# Nanobody substitutions against Streptomyces Beta-Ig-H3/fasciclin

The target is Beta-Ig-H3/fasciclin from Streptomyces: MLTLARLARLGLAVGAAAVLAAGLSTSAQAATGALRYFSISGQEFRITNPSDNVCINLQVRPDLIANQTDKTMSVYSGADCTAFVLNLEPGRSVAHIGGPRSVRFIG

The starting nanobody, numbered sequentially along its chain, is: QVQLQESGGGLVQPGGSLRLSCAASGFTISGYYMSWVRQAPGEGREWVSDIYVKYNLAFYADSVKGRFTIARDNVKNTLYLLMDSLKSDDTAVYYCARPPNTYSSGSGNYDHWGQGTQVTVSS

Predicted structure:
């Protein structure tokens, strides 16, 4: 029940939204997986299935940021995706880069 | 002086298991990514796994996901690689390595290396 319901819920919700929004472009405008970042005190912050092609301001400047999604993430030192730092590929993480402030997933 | 010393390698049959250890001295691993890298005969070095020790956050190459587990013991200042379901193509010298302080996981950039420990998976 949980495994199939979770997979069906996640996949069906994304698929259903794509169909209703005139195709896959709208639902495919979200990365699959999680953005995870950690404050210097070790508190984890997580955004599940983050929207792509929009700027996401982080709640804290992280000590470490991890892209556990299926899409490349651009990382910025300023808010509102100003001051580009690097691209972080799927499955990668980076630490000690000056506490980035915002990210954008590339769709 | 930063030193990394691997141990635990050996000869195993396919499907077997090994635990590699990496004793670190001259620094505290809790502030770093720590990595396992392997090199098969006649081949380049291949990244196996990273852990950001402070947050116990681990990353794996696709070739070892589900079979290998990276772990650490902060008290012993020691890194581990638990290898299960070993295959002949896992045969390699396994190195413990420390990435630079500013590091992207899996990038293959390392400041310090151990001496390596041989793992041989023979059928």
């Amino acid at each position: 029940m949980l495994t199939l319901a979770r997979l069906a819920r996640l996949g069906l919700a994304v698929g259903a939204a794509a169909v209703l929004a005139a195709g896959l472009s709208t639902s495919a405008q979200a990365a699959t997986g999680a953005l995870r970042y950690f404050s210097i005190s070790g508190q984890e912050f997580r955004i599940t299935n983050p929207s792509d092609n929009v700027c996401i301001n982080l709640q804290v400047r992280p000590d470490l940021i991890a892209n556990q999604t299926d899409k490349t993430m651009s990382v910025y030192s300023g808010a509102d995706c100003t001051a580009f730092v690097l691209n972080l590929e799927p499955g990668r993480s980076v630490a000690h880069i000056g506490g980035p402030r915002s990210v954008r997933f590339i769709g | 002086q930063v030193q990394l010393q691997e141990s635990g390698g050996g000869l195993v049959q396919p499907g077997g298991s090994l635990r590699l250890s990496c004793a670190a001295s001259g620094f505290t691993i809790s502030g770093y990514y720590m990595s396992w890298v392997r090199q098969a005969p006649g081949e380049g070095r291949e990244w196996v796994s990273d852990i950001y020790v402070k947050y116990n956050l681990a990353f794996y190459a696709d070739s070892v996901k589900g079979r290998f587990t990276i772990a650490r013991d902060n008290v012993k200042n020691t890194l581990y690689l638990l290898m299960d379901s070993l295959k002949s193509d896992d045969t390699a010298v396994y190195y413990c390595a420390r990435p630079p302080n500013t590091y992207s996981s899996g990038s293959g950039n390392y400041d310090h290396w151990g001496q390596g420990t041989q793992v041989t998976v023979s059928s």

All structures and outcomes here are computed predictions that no measurement has verified.

## S105H

Binder S105, in CDR3, hydrogen-bonds to target R92 and S93. Would I regret ordering histidine here?

Probably, since predicted binding gets worse. The histidine cannot be placed reliably, so its contacts are uncertain, but the ring may be too bulky to replace serine beside the target strand.

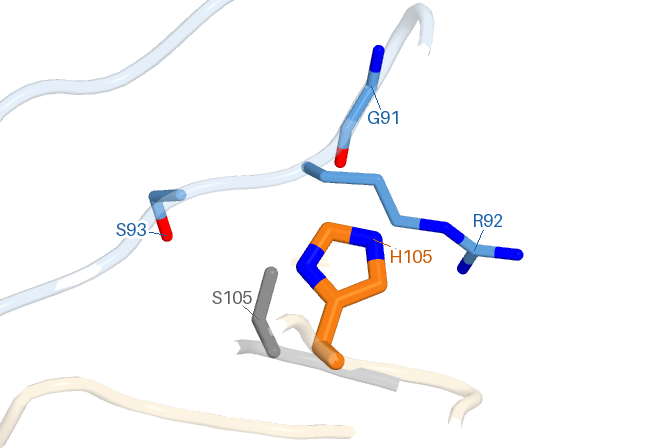
S105H near target G91, R92 and S93, with the old side chain gray, the new one orange and target residues blue. Throughout, dashed lines are the polar contacts of just the one model drawn; the description keeps to bonds found in a majority of the models.

## N101R

Binder N101, in CDR3, rests against target H96 and hydrogen-bonds to it through both backbone and side chain. Does arginine make a stronger or weaker binder than the baseline?

Stronger, by prediction, and N101R is kept. Arginine makes the same kinds of contact, while binder S104 gains a hydrogen bond to the target S93 backbone. The loop may sit more favorably, though the contacts give no clear explanation.

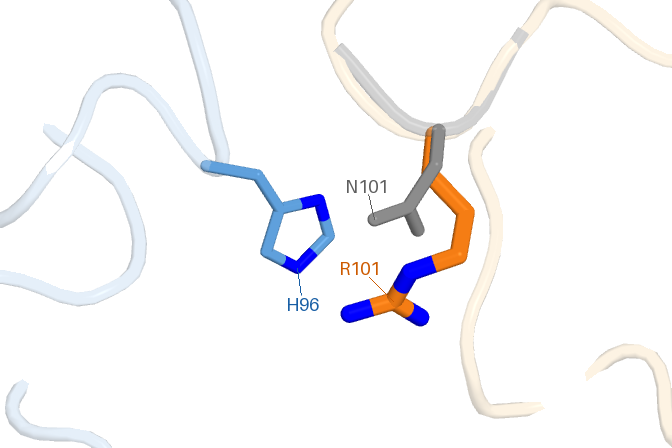
N101R beside target H96, with the old binder laid onto the new pose.

## S104V

Binder S104, in CDR3, hydrogen-bonds to the target S93 backbone and touches V94. For binding, is valine an improvement or a regression?

A large predicted improvement, so S104V joins the baseline. Valine gives up the hydrogen bond but stays against target V94. This hydrophobic spot apparently rewards a nonpolar partner more than a hydroxyl.

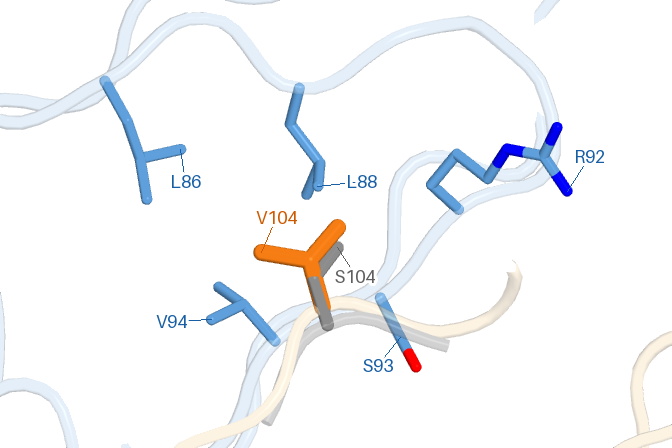
S104V near target L86, L88, S93 and V94.

## V104M

Binder V104 leans on target V94 alone. Is methionine better, worse or the same for binding?

Better in the model, and V104M is carried forward. Methionine reaches target L86 and L88 as well as V94, so its longer, flexible side chain probably covers more of the hydrophobic patch.

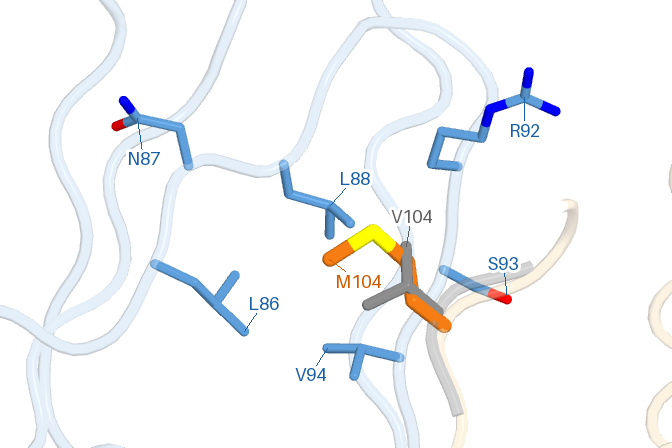
V104M near target L86, L88 and V94.

## T102G

Binder T102, in CDR3, hydrogen-bonds to the backbone of target H96. Is glycine an order I'd regret?

Probably, as predicted binding falls sharply. Glycine only grazes target V94 through I97, and binder R101 and Y103 lose their backbone hydrogen bonds to the target. Threonine likely both anchors the loop and limits its flexibility.

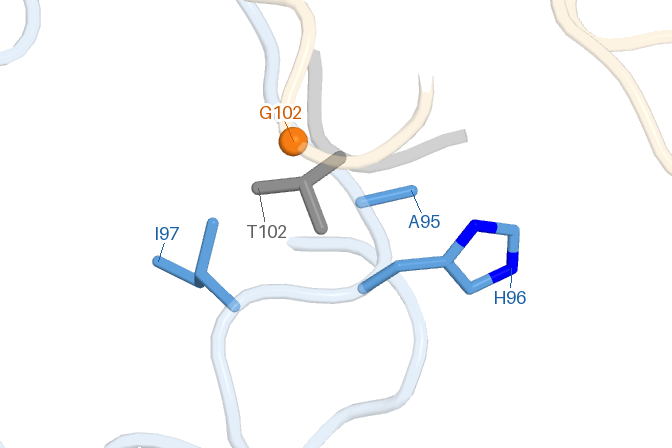
T102G near target A95, H96 and I97, with the old binder laid onto the new pose.

## R101N

Binder R101 lies against target H96 and hydrogen-bonds to it. Does returning to asparagine make a stronger or weaker binder?

Weaker, the model predicts. Asparagine retains those contacts, and binder F59 gains one with target A66. The contacts do not explain the preference for arginine, but it holds with either serine or methionine at binder position 104.

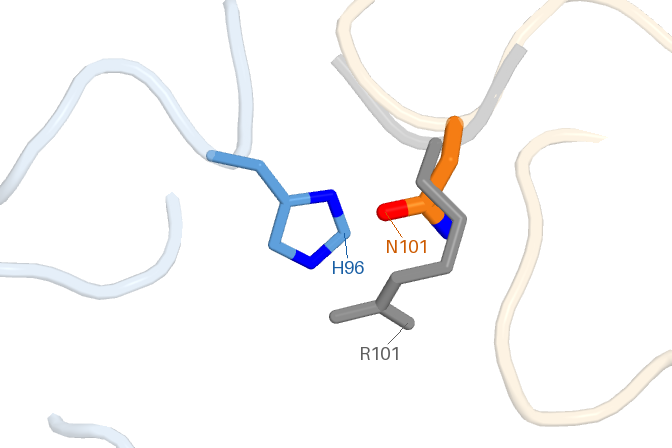
R101N beside target H96.

## Y55M

Binder Y55, in CDR2, nestles against target F38, G42, D63 and L64, hydrogen-bonding to D63 and the S39 backbone. Is methionine an improvement or a regression?

A large regression in predicted binding. Methionine touches only target G42 and D63, although binder Y52 picks up a hydrogen bond to D63. The site seems to need a broad aromatic ring to reach target F38 and L64.

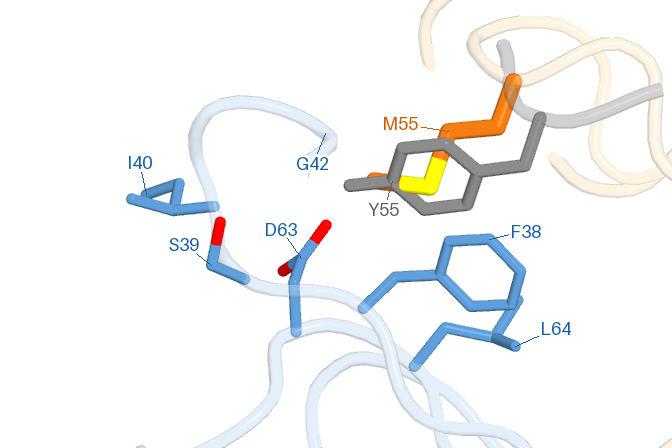
Y55M among target F38, S39, G42, D63 and L64.

## K54F

Binder K54, in CDR2, hydrogen-bonds to the backbone of target I40. Is phenylalanine better, worse or the same for binding?

Worse, by prediction. The ring merely brushes target I40, S41 and G42. It cannot donate a hydrogen bond and apparently offers too little packing in exchange.

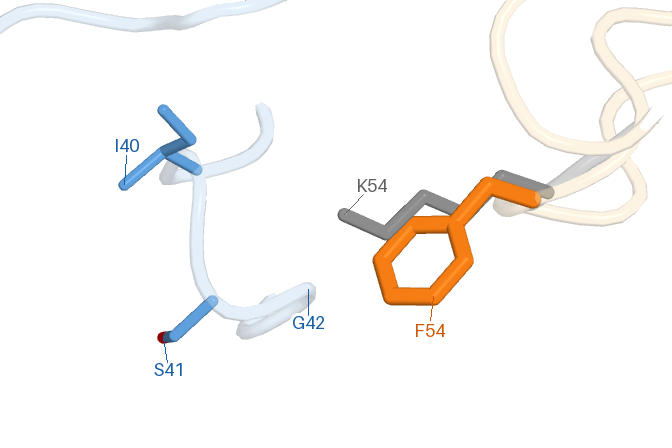
K54F near target I40, S41 and G42.

## K54W

The baseline still has K54 bonded to the target I40 backbone. Would I regret ordering tryptophan instead?

Probably, because modelled binding declines. Tryptophan finds no lasting contact with the target. Both aromatic substitutions suggest that no pocket for a ring is within reach, and that a flexible, polar side chain fits better.

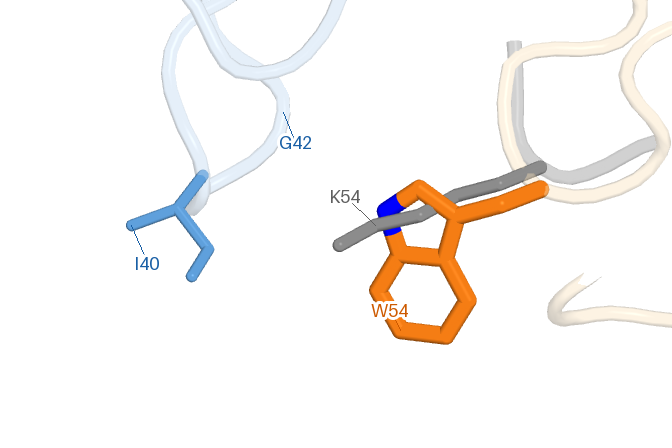
K54W near target I40 and G42.

## I29F/A58P

Binder I29, in CDR1, and A58, in CDR2, have no consistent target contact. With phenylalanine and proline respectively, is the binder stronger or weaker?

Stronger in the prediction, and both enter the baseline. F29 stays off the target, and P58 only skims target G91. Binder Y33 gains a hydrogen bond to the target S93 backbone and binder F59 meets target R92, while binder K54 and Y55 lose their hydrogen bonds to the target. The loops may have shifted, but neither substitution can be credited alone.

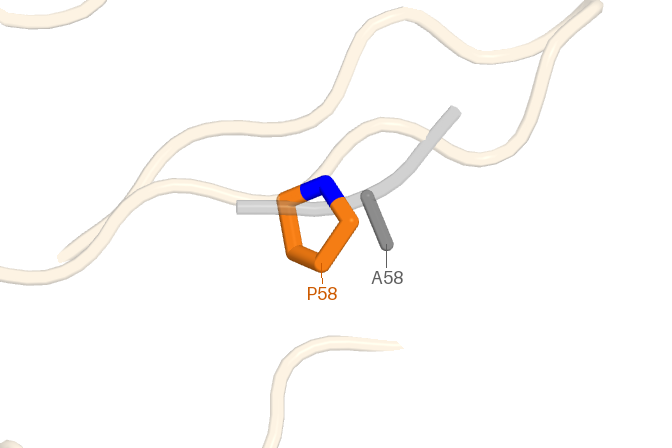
A58P, with no target residue close enough to be drawn.

## P58T/R101L

Binder P58 skims target G91, while binder R101 packs against and hydrogen-bonds to target H96. Are threonine at 58 and leucine at 101 an improvement or a regression?

A regression in computed binding. T58 makes no stable contact, and L101 keeps the packing and backbone bond but lacks the side-chain hydrogen bond. Binder F59 and M104 also leave target R92. Either substitution could be responsible.

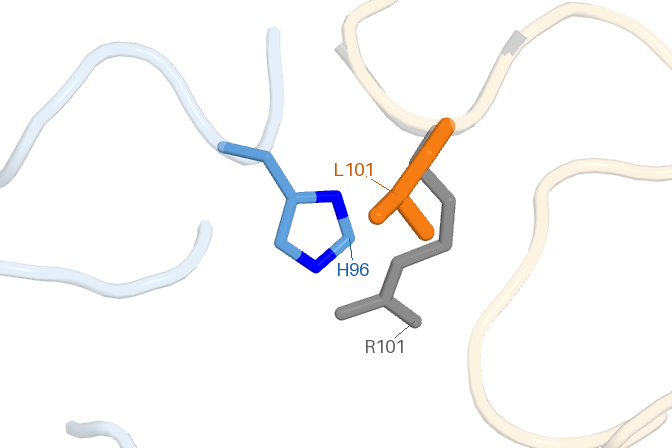
R101L beside target H96.

## S105T

Binder S105 bonds to the target S93 backbone through its own backbone and its hydroxyl. Is threonine better, worse or the same for binding?

Worse, according to the model. Threonine keeps both bonds, touches target S93 and adds a backbone bond to R92. However, binder F59 loses target G91 and R92, so the extra methyl group may disturb the neighboring fit.

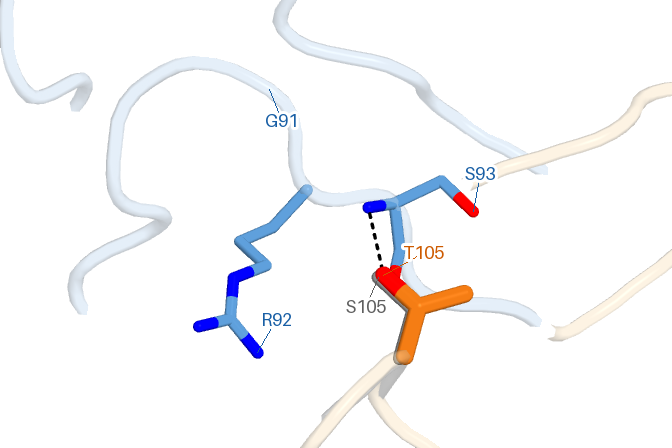
S105T near target G91, R92 and S93.

## M104P

Binder M104 now lies against target L88, R92 and V94. Is proline something I'd regret ordering?

Probably, as binding is expected to be far worse. Proline reaches only target V94, and binder Y103 loses its backbone bond to target A95. The short, rigid ring likely both uncovers the patch and distorts the backbone pairing.

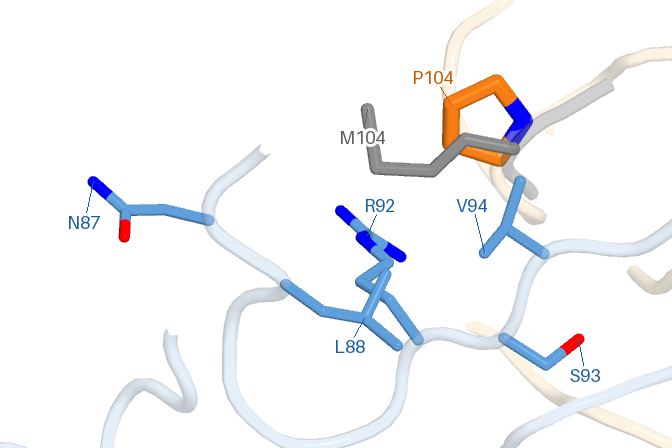
M104P near target L88, R92 and V94.

## S105G

The hydroxyl and backbone of binder S105 both hold target S93. Does glycine give a stronger or weaker binder?

Weaker, by prediction. Glycine preserves the backbone pairing and adds a backbone bond to target R92, but the hydroxyl's bond is gone. Small size alone seems insufficient here.

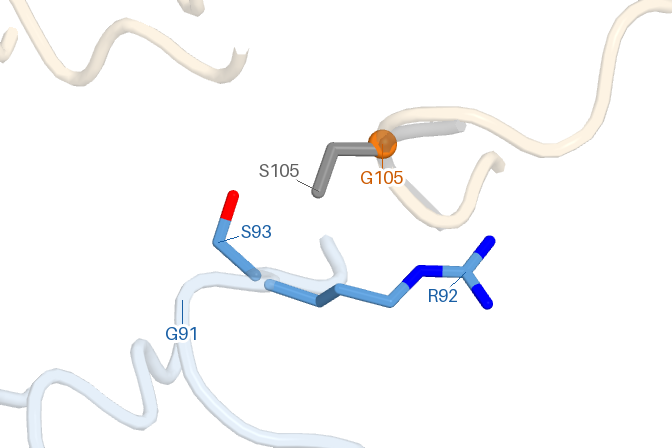
S105G near target G91, R92 and S93.

## T102G/S105G

Binder T102 and S105 hydrogen-bond to the backbones of target H96 and S93 respectively. Is glycine at both an improvement or a regression?

A large predicted regression. Those bonds give way to backbone bonds from G102 to target A95 and from G105 to target R92. Each substitution is also unfavorable alone, and together they probably leave CDR3 too loose to stay aligned.

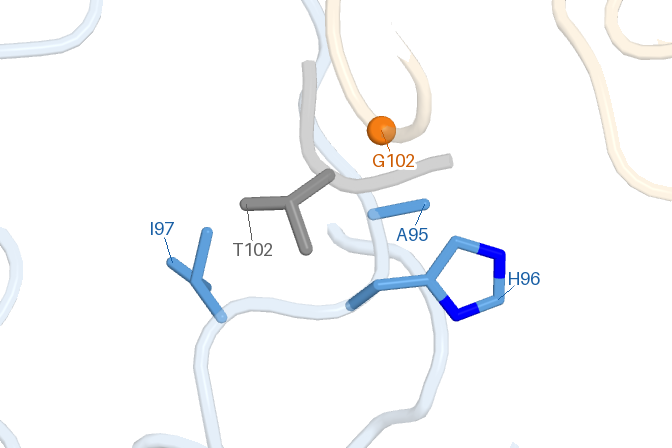
T102G near target A95, H96 and I97.

## S105L

Binder S105 points its small, polar side chain at the target S93 backbone. Is leucine better, worse or the same for binding?

Far worse in the model. Leucine keeps the backbone pairing and presses against target R92 and S93, but has no hydroxyl, and binder F59 loses target G91 and R92. Of the residues tried here, serine seems best because it offers a hydrogen bond with minimal bulk.

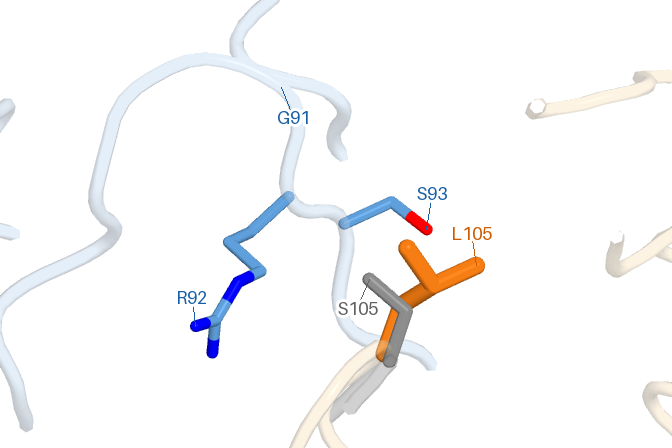
S105L near target G91, R92 and S93.

## Y52V

Binder Y52, in CDR2, spans target L64 and H96. Would I regret ordering valine?

Probably, since predicted binding drops steeply. Valine retains only target L64, with which binder L57 loses contact. It is presumably too short to bridge the strand and loop that tyrosine connects.

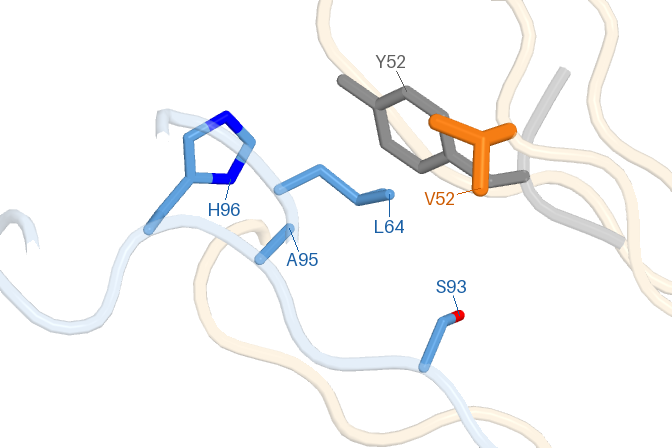
Y52V near target L64, S93, A95 and H96.

## Y33L

Binder Y33, in CDR1, rests on target A95 and hydrogen-bonds to the S93 side chain and the S93 and V94 backbones. Is the leucine variant a stronger or weaker binder?

Much weaker, the model predicts. Leucine has no persistent target contact, and binder Y52 trades target H96 for S93. Tyrosine's reach and hydroxyl probably both matter, though this trial cannot separate them.

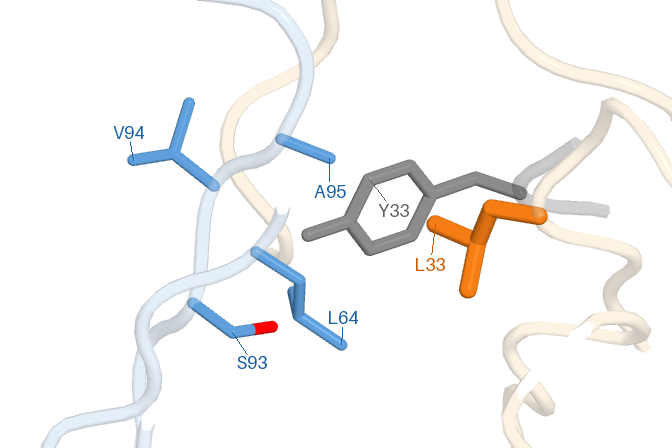
Y33L near target L64, S93, V94 and A95.

## Y103L

Binder Y103, in CDR3, pairs backbone to backbone with target A95. Is leucine an improvement or a regression?

A large regression in predicted binding. Leucine only grazes target S93 and V94, the backbone bond disappears, and binder M104 loses target V94. Although tyrosine contacts the target through its backbone, its ring may support the loop shape that allows this pairing.

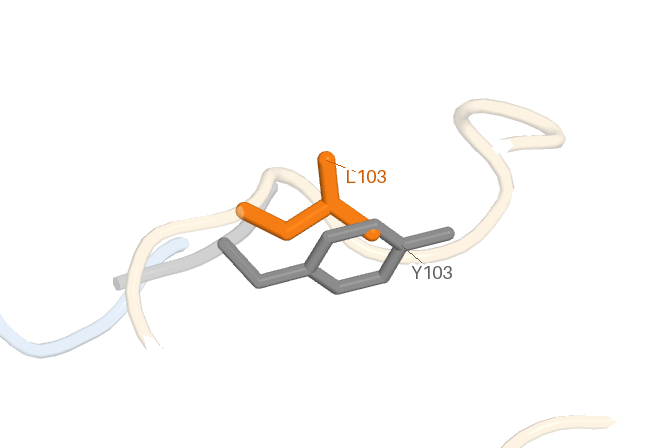
Y103L, with no target residue close enough to be drawn.

## I29F/A58P/N101R/S104M

The best design carries these four substitutions relative to the start. It is predicted to bind far better, with a confidently modelled interface.

Its sequence is: QVQLQESGGGLVQPGGSLRLSCAASGFTFSGYYMSWVRQAPGEGREWVSDIYVKYNLPFYADSVKGRFTIARDNVKNTLYLLMDSLKSDDTAVYYCARPPRTYMSGSGNYDHWGQGTQVTVSS

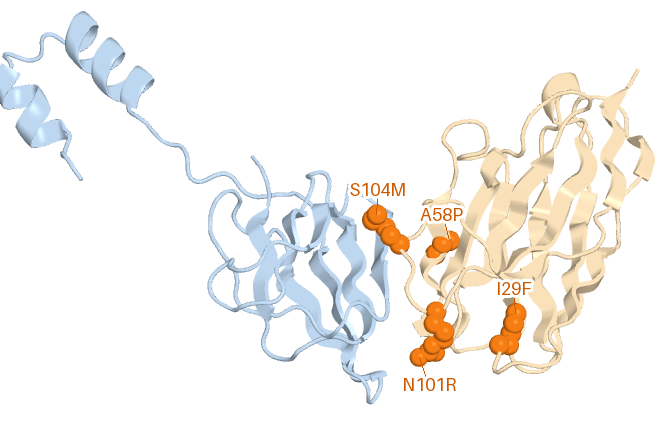
The final complex, with the target pale blue, the binder pale orange and side chains that differ from the start as orange spheres.

## What this target wants from a binder

The predictions favor a CDR3 that runs along target S93 through H96 and hydrogen-bonds to its backbone. In the binder, that means threonine at 102, tyrosine at 103 and the compact hydroxyl of serine at 105. Position 104 does best with a long, nonpolar side chain against target L88 and V94, and arginine outperforms asparagine at 101, beside target H96.

They also favor tyrosines at binder 33, 52 and 55, which reach target S93 through A95, L64 and H96, and F38, G42 and L64 respectively. Binder L57 and F59 add packing but are untested, and F29 and P58 are supported only as a pair.

In the binder, the predictions argue against glycine at 102 or 105, proline at 104, added bulk at 105, aromatic rings at 54 and nonaromatic replacements for the interface tyrosines.